The target is a bacterial DUF4265 domain-containing protein.

Target sequence: MKMKKLFLNLEVIDGYPPVSMESIWAEVTEEGYLKINNIPFYSKEISLGDIVSGIQTEENYLFYDKTIIHSQNSTLRIIFFNENQKFKDKILTKLIDLGCEYEAFNVNFYAINIPIQVDIEDIYLFLDEFVETDDLDYDTGYLAQ

Starting minibinder: KNYAIIYIYNESGPVFTFQIIPDRSEEQQKERLEEVIDQLDKKDLEYEVEVDTEDEELEELAEDIAEFAEELIES

Predicted complex (target, then binder):
């Protein structure tokens, strides 16, 4: 399987996201498209498993062009304000139990993949309790539901 | 039910949790793990691995990534 680093330009509004570009790994398909192989931390346009096109601009730089096929995965991002590790472990383990998966950006910032068989409303109900207590906040990426 | 997780500890207790995902490239997961560990204070780091699976591929992947975590911590 051939993997390529794909760069995504990000629209920065009022200082967020704090970067204008993110990179992710993608698998080259037999048709010459790119299958997204990371959970994006900032993009609002794509999720894990999406099939996209890319544009080569410089040697070894490949930029996201457009989505060809959405994977039906949805993306959330969680920032923890409560830095107690047992608390964070409880949240993250529960997300796994509910059928999600996660990637860490740092010790407090996580991207969450929500497959189509997981009802995203169940994820909101679980997390909202902790938003109300100011233990975490979440933001949406691309939503397939 | 089928999961593998690396826990990172320092002298004050646990500091980080990392999920190992069977469907993703080992190399990509090592890259992400290294990026997070590089952000930690490396003094007295330790790790543990929790694996609850019957998937032998996930078990092997977890062993490989745990060895990589050990190398990062010891460097």
């Amino acid at each position: 399987m051939k993997m390529k680093k794909l760069f995504l330009n990000l629209e920065v509004i009022d200082g967020y996201p704090p970067v204008s570009m993110e990179s992710i790994w993608a698998e080259v398909t037999e048709e010459g498209y790119l299958k997204i192989n990371n959970i994006p931390f900032y993009s609002k346009e794509i999720s894990l498993g999406d099939i996209v096109s890319g544009i080569q601009t410089e040697e070894n730089y490949l930029f996201y062009d457009k989505t060809i096929i959405h994977s039906q995965n949805s993306t959330l991002r969680i920032i923890f304000f409560n830095e107690n590790q047992k608390f964070k472990d409880k949240i993250l383990t529960k997300l796994i139990d509910l059928g999600c998966e996660y990637e860490a950006f740092n010790v407090n910032f996580y991207a969450i993949n929500i497959p189509i068989q997981v009802d995203i409303e169940d994820i909101y109900l679980f997390l909202d309790e902790f938003v109300e207590t100011d233990d975490l906040d979440y933001d949406t990426g691309y939503l397939a539901q | 039910k089928n999961y593998a997780i690396i826990y990172i500890y320092n002298e004050s207790g646990p500091v980080f949790t990392f999920q190992i995902i069977p469907d993703r490239s080992e190399e990509q997961q090592k890259e992400r793990l290294e990026e997070v560990i590089d952000q930690l204070d490396k003094k007295d780091l330790e790790y543990e691995v929790e694996v609850d699976t019957e998937d032998e591929e996930l078990e092997e992947l977890a062993e490989d990534i745990a060895e990589f975590a050990e190398e990062l911590i010891e460097s």

Every structure and outcome described here was predicted by computer, and none was measured.

The first variant put tyrosine in place of Leu40, in a loop of the binder. The model could not place the starting design on the target with confidence, so the leucine had no known partners. The variant ranked lower. Its position was just as uncertain, leaving no contacts to explain the drop.

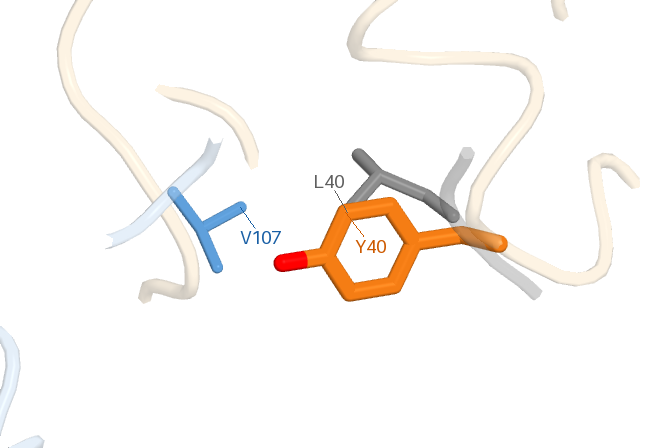
Tyrosine in place of Leu40 near the target's Val107, with the old side chain in gray, the new one in orange and target residues in blue. The close-ups each come from a single predicted structure, whose polar contacts are dashed; the description keeps to bonds found in a majority of the models.

Next came phenylalanine in place of the binder's Ile21, another loop residue with no dependable contacts. The ranking stayed about level. The aromatic ring did not settle how the proteins met, and the starting design remained the incumbent, the best so far.

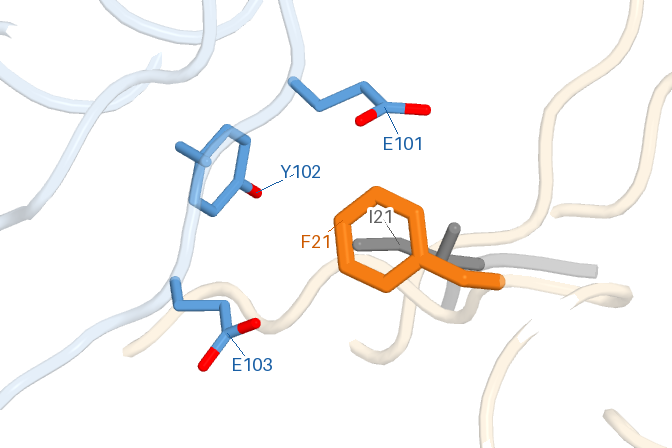
Phenylalanine in place of Ile21, with the target's Glu101, Tyr102 and Glu103.

Arginine in place of Tyr7 brought a positive charge to the binder's first strand, where the tyrosine's partners were likewise unknown. The modelled interaction got stronger, and this variant became the incumbent. The binder now had a definite position, with Arg7 forming a salt bridge to the target's Asp89. Pairing opposite charges, which tyrosine cannot do, probably helped fix it there.

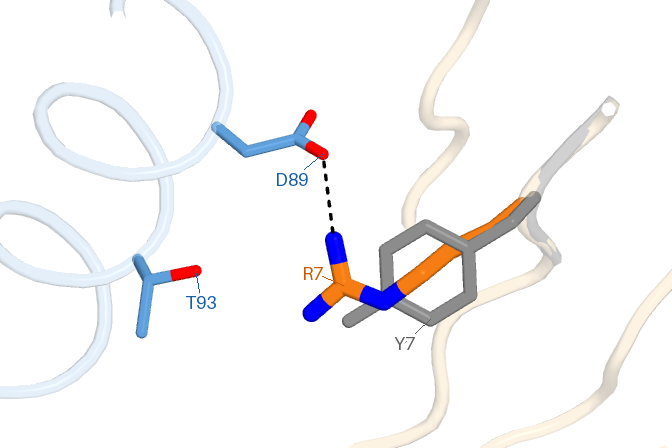
Arginine in place of Tyr7, with the target's Asp89 and Thr93.

In that arrangement, the binder's Leu40 grazed the target's Val107. With alanine in place of Leu40, the design ranked lower, and the model again became unsure where it sat. Since both a larger and a smaller residue had fared worse, leucine may have been a good fit for the binder's own fold. Its faint target contact explained little.

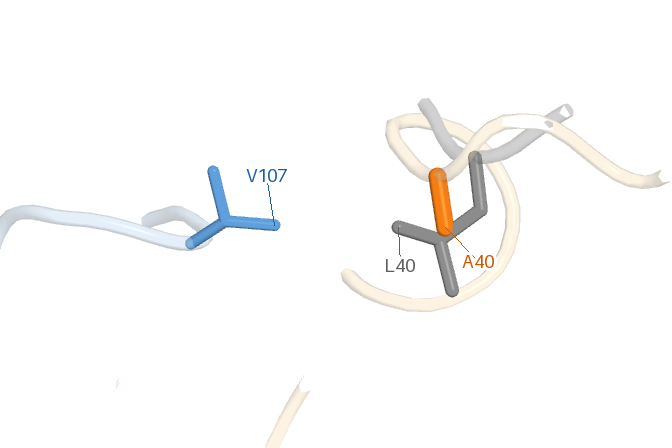
Alanine in place of Leu40, with the target's Val107.

The binder's Val15, in a loop, lightly touched the target's Gln85 and Val107. Tryptophan in place of Val15 left the ranking essentially unchanged, and the valine stayed. Trp15 rested against Gln85 and made a backbone hydrogen bond to the target's Lys88. Nearby, the binder's Pro14 moved from Gln85 to Val107, Phe16 left the target's Ala104, and Thr17 lost a hydrogen bond to Gln85. The gains and losses may have cancelled.

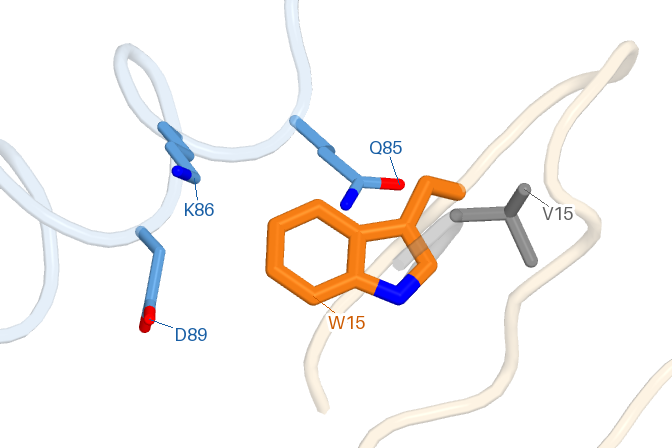
Tryptophan in place of Val15, with the target's Gln85, Lys86 and Asp89.

On the binder's first helix, Gln28 lay against the target's Trp25 and hydrogen-bonded to its Asn37. Asparagine in place of Gln28 ranked higher and was carried forward. It kept those contacts and added hydrogen bonds to the Asn37 backbone and to neighboring Asn38, although the binder's Arg24 lost some packing against Asn37. Being one carbon shorter apparently positioned the amide better for this polar target loop.

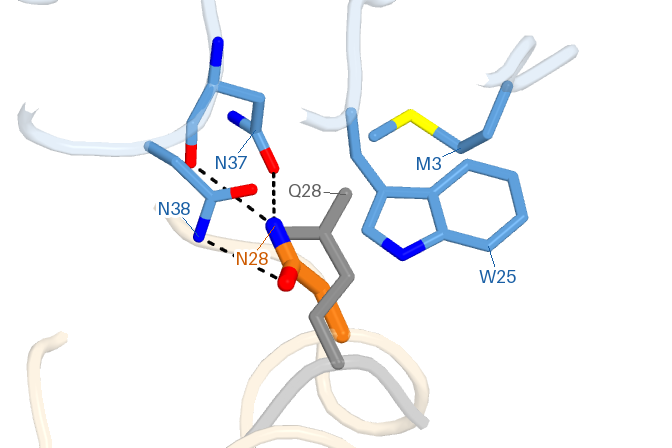
Asparagine in place of Gln28, with the target's Met3, Trp25, Asn37 and Asn38.

One turn along the helix, lysine in place of Glu31 reversed a charge. The glutamate had formed a salt bridge with the target's Lys5, and had both leaned on and hydrogen-bonded to Trp25. The predicted interaction weakened. Lys31 only brushed Trp25, as might be expected of a side chain that cannot accept a hydrogen bond and would repel Lys5.

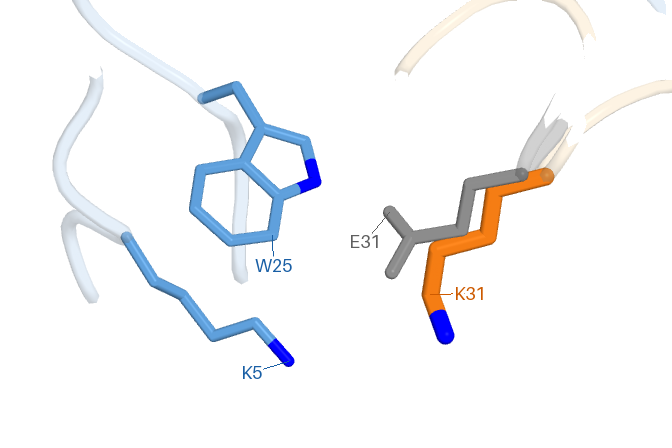
Lysine in place of Glu31, with the target's Lys5 and Trp25.

Serine in place of Val15 returned to the binder loop that skimmed the target's Gln85 and Val107. This variant ranked higher and took over as the incumbent. Like tryptophan, serine lay against Gln85 and made a backbone hydrogen bond to Lys88, with the same shifts at Pro14 and Phe16. This time, however, the binder's Arg7 also settled against the target's Asp89, and Thr17 against its Tyr102. The small side chain may have given these other residues room to sit closer.

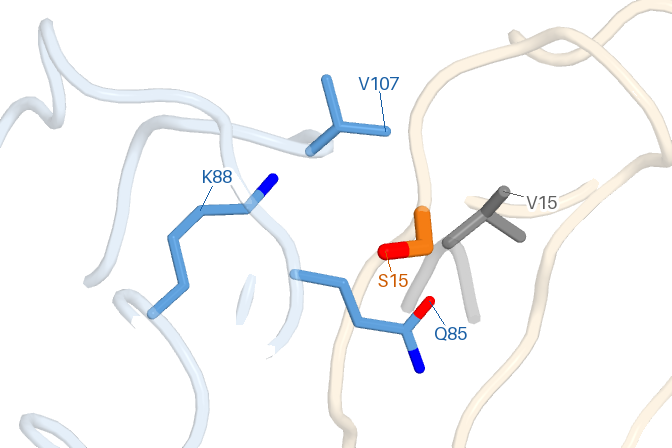
Serine in place of Val15, with the target's Gln85, Lys88 and Val107.

Glutamine in place of Asn28 restored the original residue, where asparagine had been touching the target's Trp25 and hydrogen-bonding to Asn37 and Asn38. The design ranked far lower. Gln28 reached the target's Met3 and kept Trp25 and a bond to Asn37, but lost the bonds to the Asn37 backbone and Asn38. The binder's Arg32 also came away from Asn38. Both directions of this swap pointed to a preference for the shorter amide.

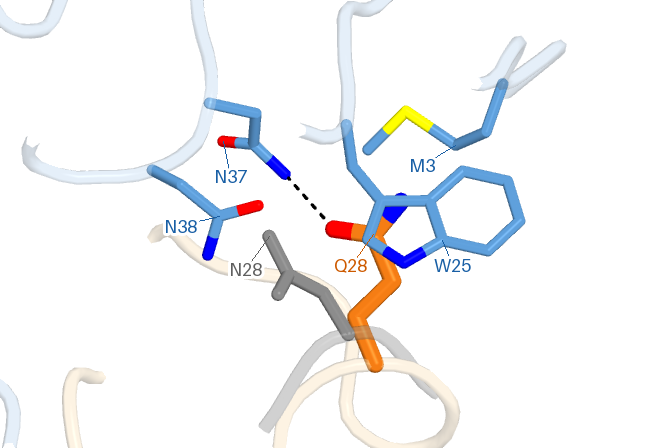
Glutamine in place of Asn28, with the target's Met3, Trp25, Asn37 and Asn38.

Tyr3, on the binder's first strand, rested on Ile96 in a target helix. Histidine in place of Tyr3 weakened the modelled interaction. The smaller, more polar ring hardly reached Ile96 and was probably a poorer cover for that hydrophobic side chain.

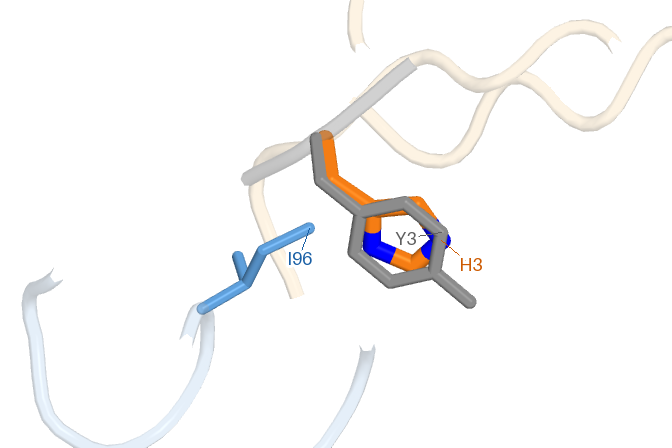
Histidine in place of Tyr3, with the target's Ile96.

The next swap was methionine in place of Phe18, a residue of the binder's second strand that made only glancing contact with the target's Tyr102. It ranked lower. Methionine touched Tyr102 just as lightly, while the binder's Ser15 gained a hydrogen bond to the target's Gln85 and Arg32 slipped off its Asn38. The local contacts offered no clear explanation.

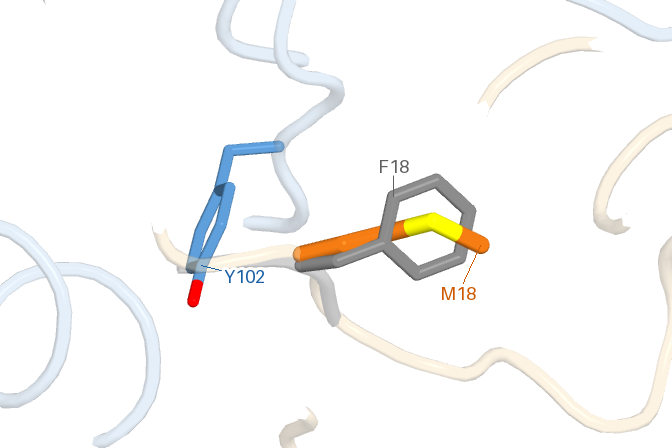
Methionine in place of Phe18, with the target's Tyr102.

One variant combined histidine in place of Tyr3 with isoleucine in place of Val36. The tyrosine had covered the target's Ile96, and the valine, on the binder's first helix, had sat against the target's Ala104 and Asn106. Together the swaps ranked below the incumbent. His3 did lie against Ile96 here, while Ile36 kept Ala104 but lost Asn106. Because histidine had already lowered the ranking alone, the isoleucine's effect remained unclear.

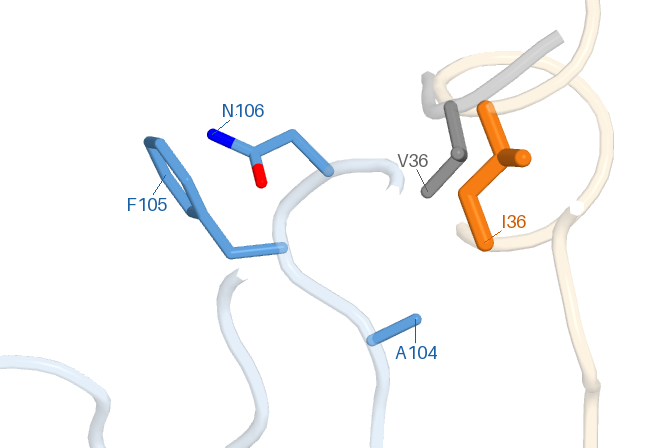
Isoleucine in place of Val36, with the target's Ala104, Phe105 and Asn106.

The binder's Arg32, on the same helix, lay along the target's Asn38 and Phe41 and formed a salt bridge with Glu103. Lysine in place of Arg32 preserved the charge. The modelled interaction got weaker. Lys32 made only marginal contact with those residues, and the binder's Asn28 lost a hydrogen bond to the target's Asn37. Charge alone seemed insufficient, perhaps because arginine's long reach and flat tip let it pack and form a salt bridge at once.

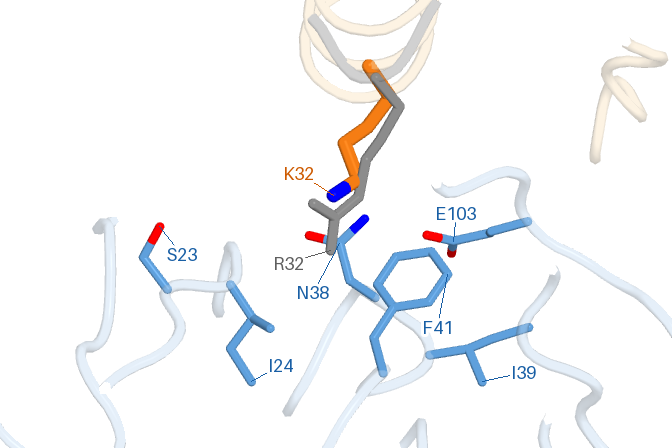
Lysine in place of Arg32, with target residues including Asn38, Phe41 and Glu103.

Methionine in place of Lys1 came together with glutamate in place of Gln39. The binder's terminal lysine had just reached the target's Asp97, while the helical glutamine had touched the target's Asn106 and hydrogen-bonded to its Phe105 backbone. The pair ranked lower. Met1 found no lasting partner, and Glu39 lost the hydrogen bond, only skimming Phe105 and Asn106. Glutamate cannot donate a hydrogen bond as glutamine can, which may have mattered, but neither swap was tried alone.

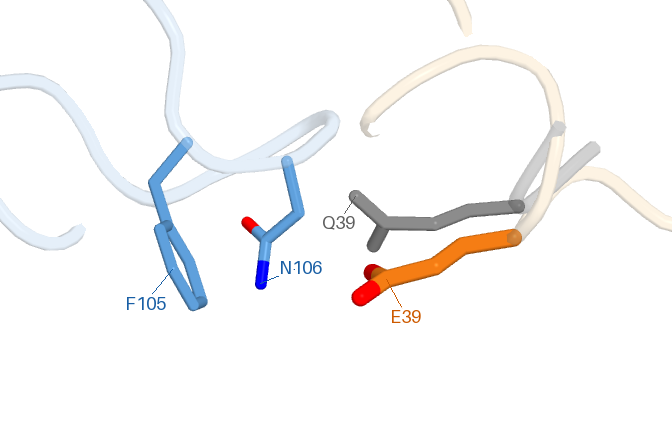
Glutamate in place of Gln39, with the target's Phe105 and Asn106.

Gln19, on the binder's second strand, nestled among the target's Ile96, Glu101 and Tyr102 and hydrogen-bonded to the Tyr102 backbone. With glycine in place of Gln19, the predicted interaction became much weaker. A backbone bond to Tyr102 was all the glycine offered, and the binder's Ser15 lost its bond to the target's Lys88. New packing by the binder's Phe16 and Thr17 did not compensate. Removing the side chain probably left a gap and made the strand more flexible.

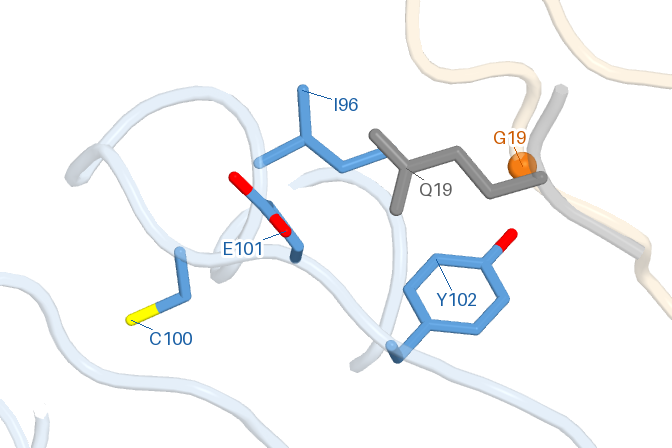
Glycine in place of Gln19, with the target's Ile96, Cys100, Glu101 and Tyr102.

Leucine in place of Arg32 put a hydrophobic residue where the binder had engaged the target's Asn38, Phe41 and Glu103. The ranking fell steeply. Leu32 had no salt bridge, missed Phe41 and scarcely met Asn38 or Glu103, and the binder's Asn28 again lost a bond to Asn37. Set beside the smaller drop with lysine, this suggested that both arginine's charge and its shape counted.

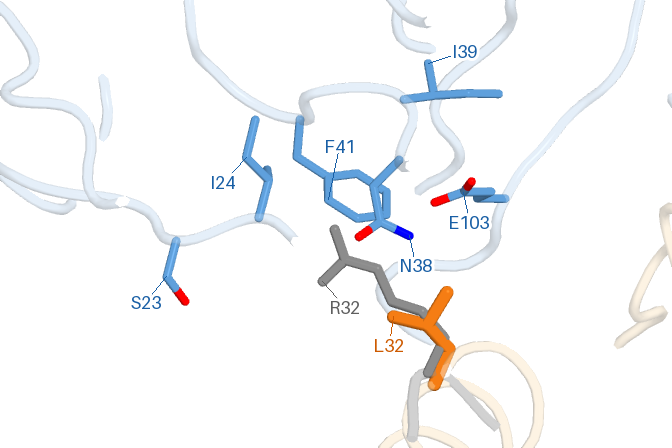
Leucine in place of Arg32, with target residues including Asn38, Phe41 and Glu103.

Two neighbors on the binder's second strand then changed together, with alanine in place of Phe16 and isoleucine in place of Thr17. Phe16 had rested on the target's Val107, while Thr17 had touched its Tyr102 and made a backbone hydrogen bond to Tyr110. The modelled interaction strengthened, making this the incumbent. Ala16 still met Val107, and Ile17 kept the backbone bond while fitting against Lys88, Asp89 and Leu92 on the target's helix. The binder's Phe18 gained contact with the target's Ala104, though Asn28, Arg32 and Val36 each gave up some contact. Better hydrophobic filling at position 17 and less crowding at 16 were both plausible, and their effects could not be separated.

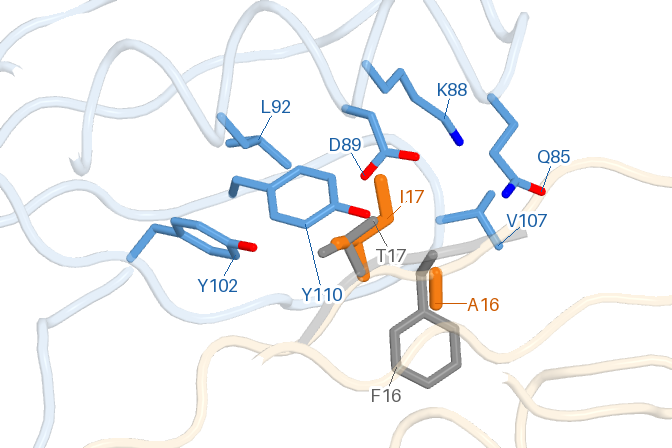
Isoleucine in place of Thr17 and alanine in place of Phe16, with target residues including Lys88, Asp89, Leu92, Val107 and Tyr110.

The binder's Val36 now sat against the target's Asn106. Phenylalanine in place of Val36 ranked far lower. The ring kept Asn106 and also reached Val107, and the binder's Asn28 and Arg32 regained contacts, while Arg7 lost its packing against the target's Asp89. The bulky ring may have shifted the binder, but the contacts did not account for so large a drop.

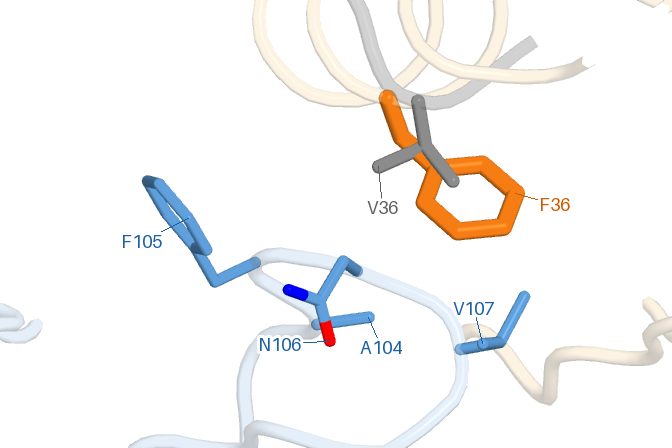
Phenylalanine in place of Val36, with the target's Ala104, Phe105, Asn106 and Val107.

Methionine in place of Ala16 lengthened a binder side chain that touched the target's Val107. The predicted interaction got weaker. Met16 lay against the target's Ala104 instead, the binder's Phe18 lost that contact, and Arg7 packed less well on the target's Asp89, although Asn28 regained a hydrogen bond. The longer side chain may have displaced its neighbor.

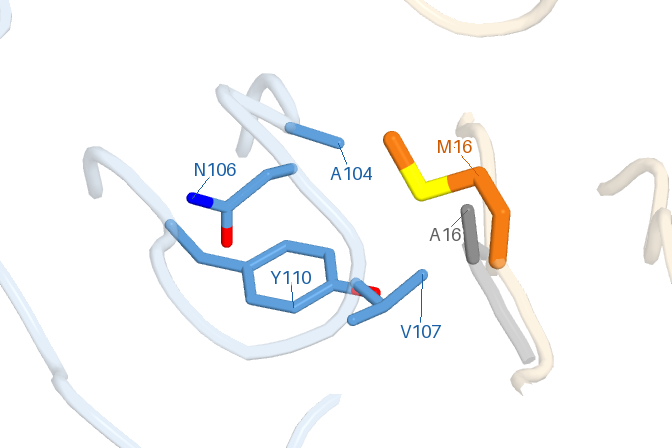
Methionine in place of Ala16, with the target's Ala104, Asn106, Val107 and Tyr110.

The best design overall therefore carried Arg7, Ser15, Ala16, Ile17 and Asn28. It ranked far above the start, and its interface was predicted with confidence.

Final minibinder: KNYAIIRIYNESGPSAIFQIIPDRSEENQKERLEEVIDQLDKKDLEYEVEVDTEDEELEELAEDIAEFAEELIES

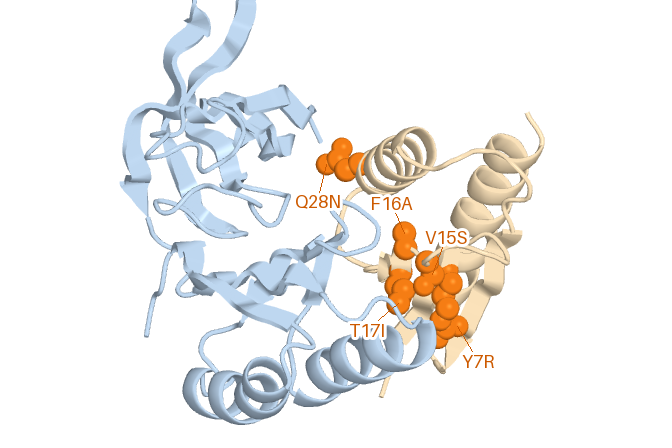
The whole final complex, with the target in pale blue, the binder in pale orange and side chains that differ from the start as orange spheres.

For this target, the predictions favored a binder that engaged it with both strands and a helix. On the first strand, they favored arginine at position 7 to pair with the target's Asp89, and tyrosine at 3 to cover Ile96. In and beside the second strand, they favored small residues at 15 and 16, with backbone hydrogen bonds from positions 15 and 17 to the target's Lys88 and Tyr110. Isoleucine at 17, introduced together with Ala16, sat against the target's Leu92. Phenylalanine was preferred at 18, and glutamine at 19 filled the space by the target's Ile96 and Tyr102.

On the binder's helix, the predictions favored well-matched polar side chains: a short amide at 28 for the target's Asn37, a negative charge at 31 for Lys5 and Trp25, and arginine at 32 for Phe41 and Glu103. The binder's Arg24 also bridged to the target's Glu101 and Glu103, though it was never varied. The predictions argued against reversing the charge at 31, replacing Arg32 even with lysine, stripping the side chain from 19, adding bulk at 16 or 36, and trading Leu40 for alanine or tyrosine.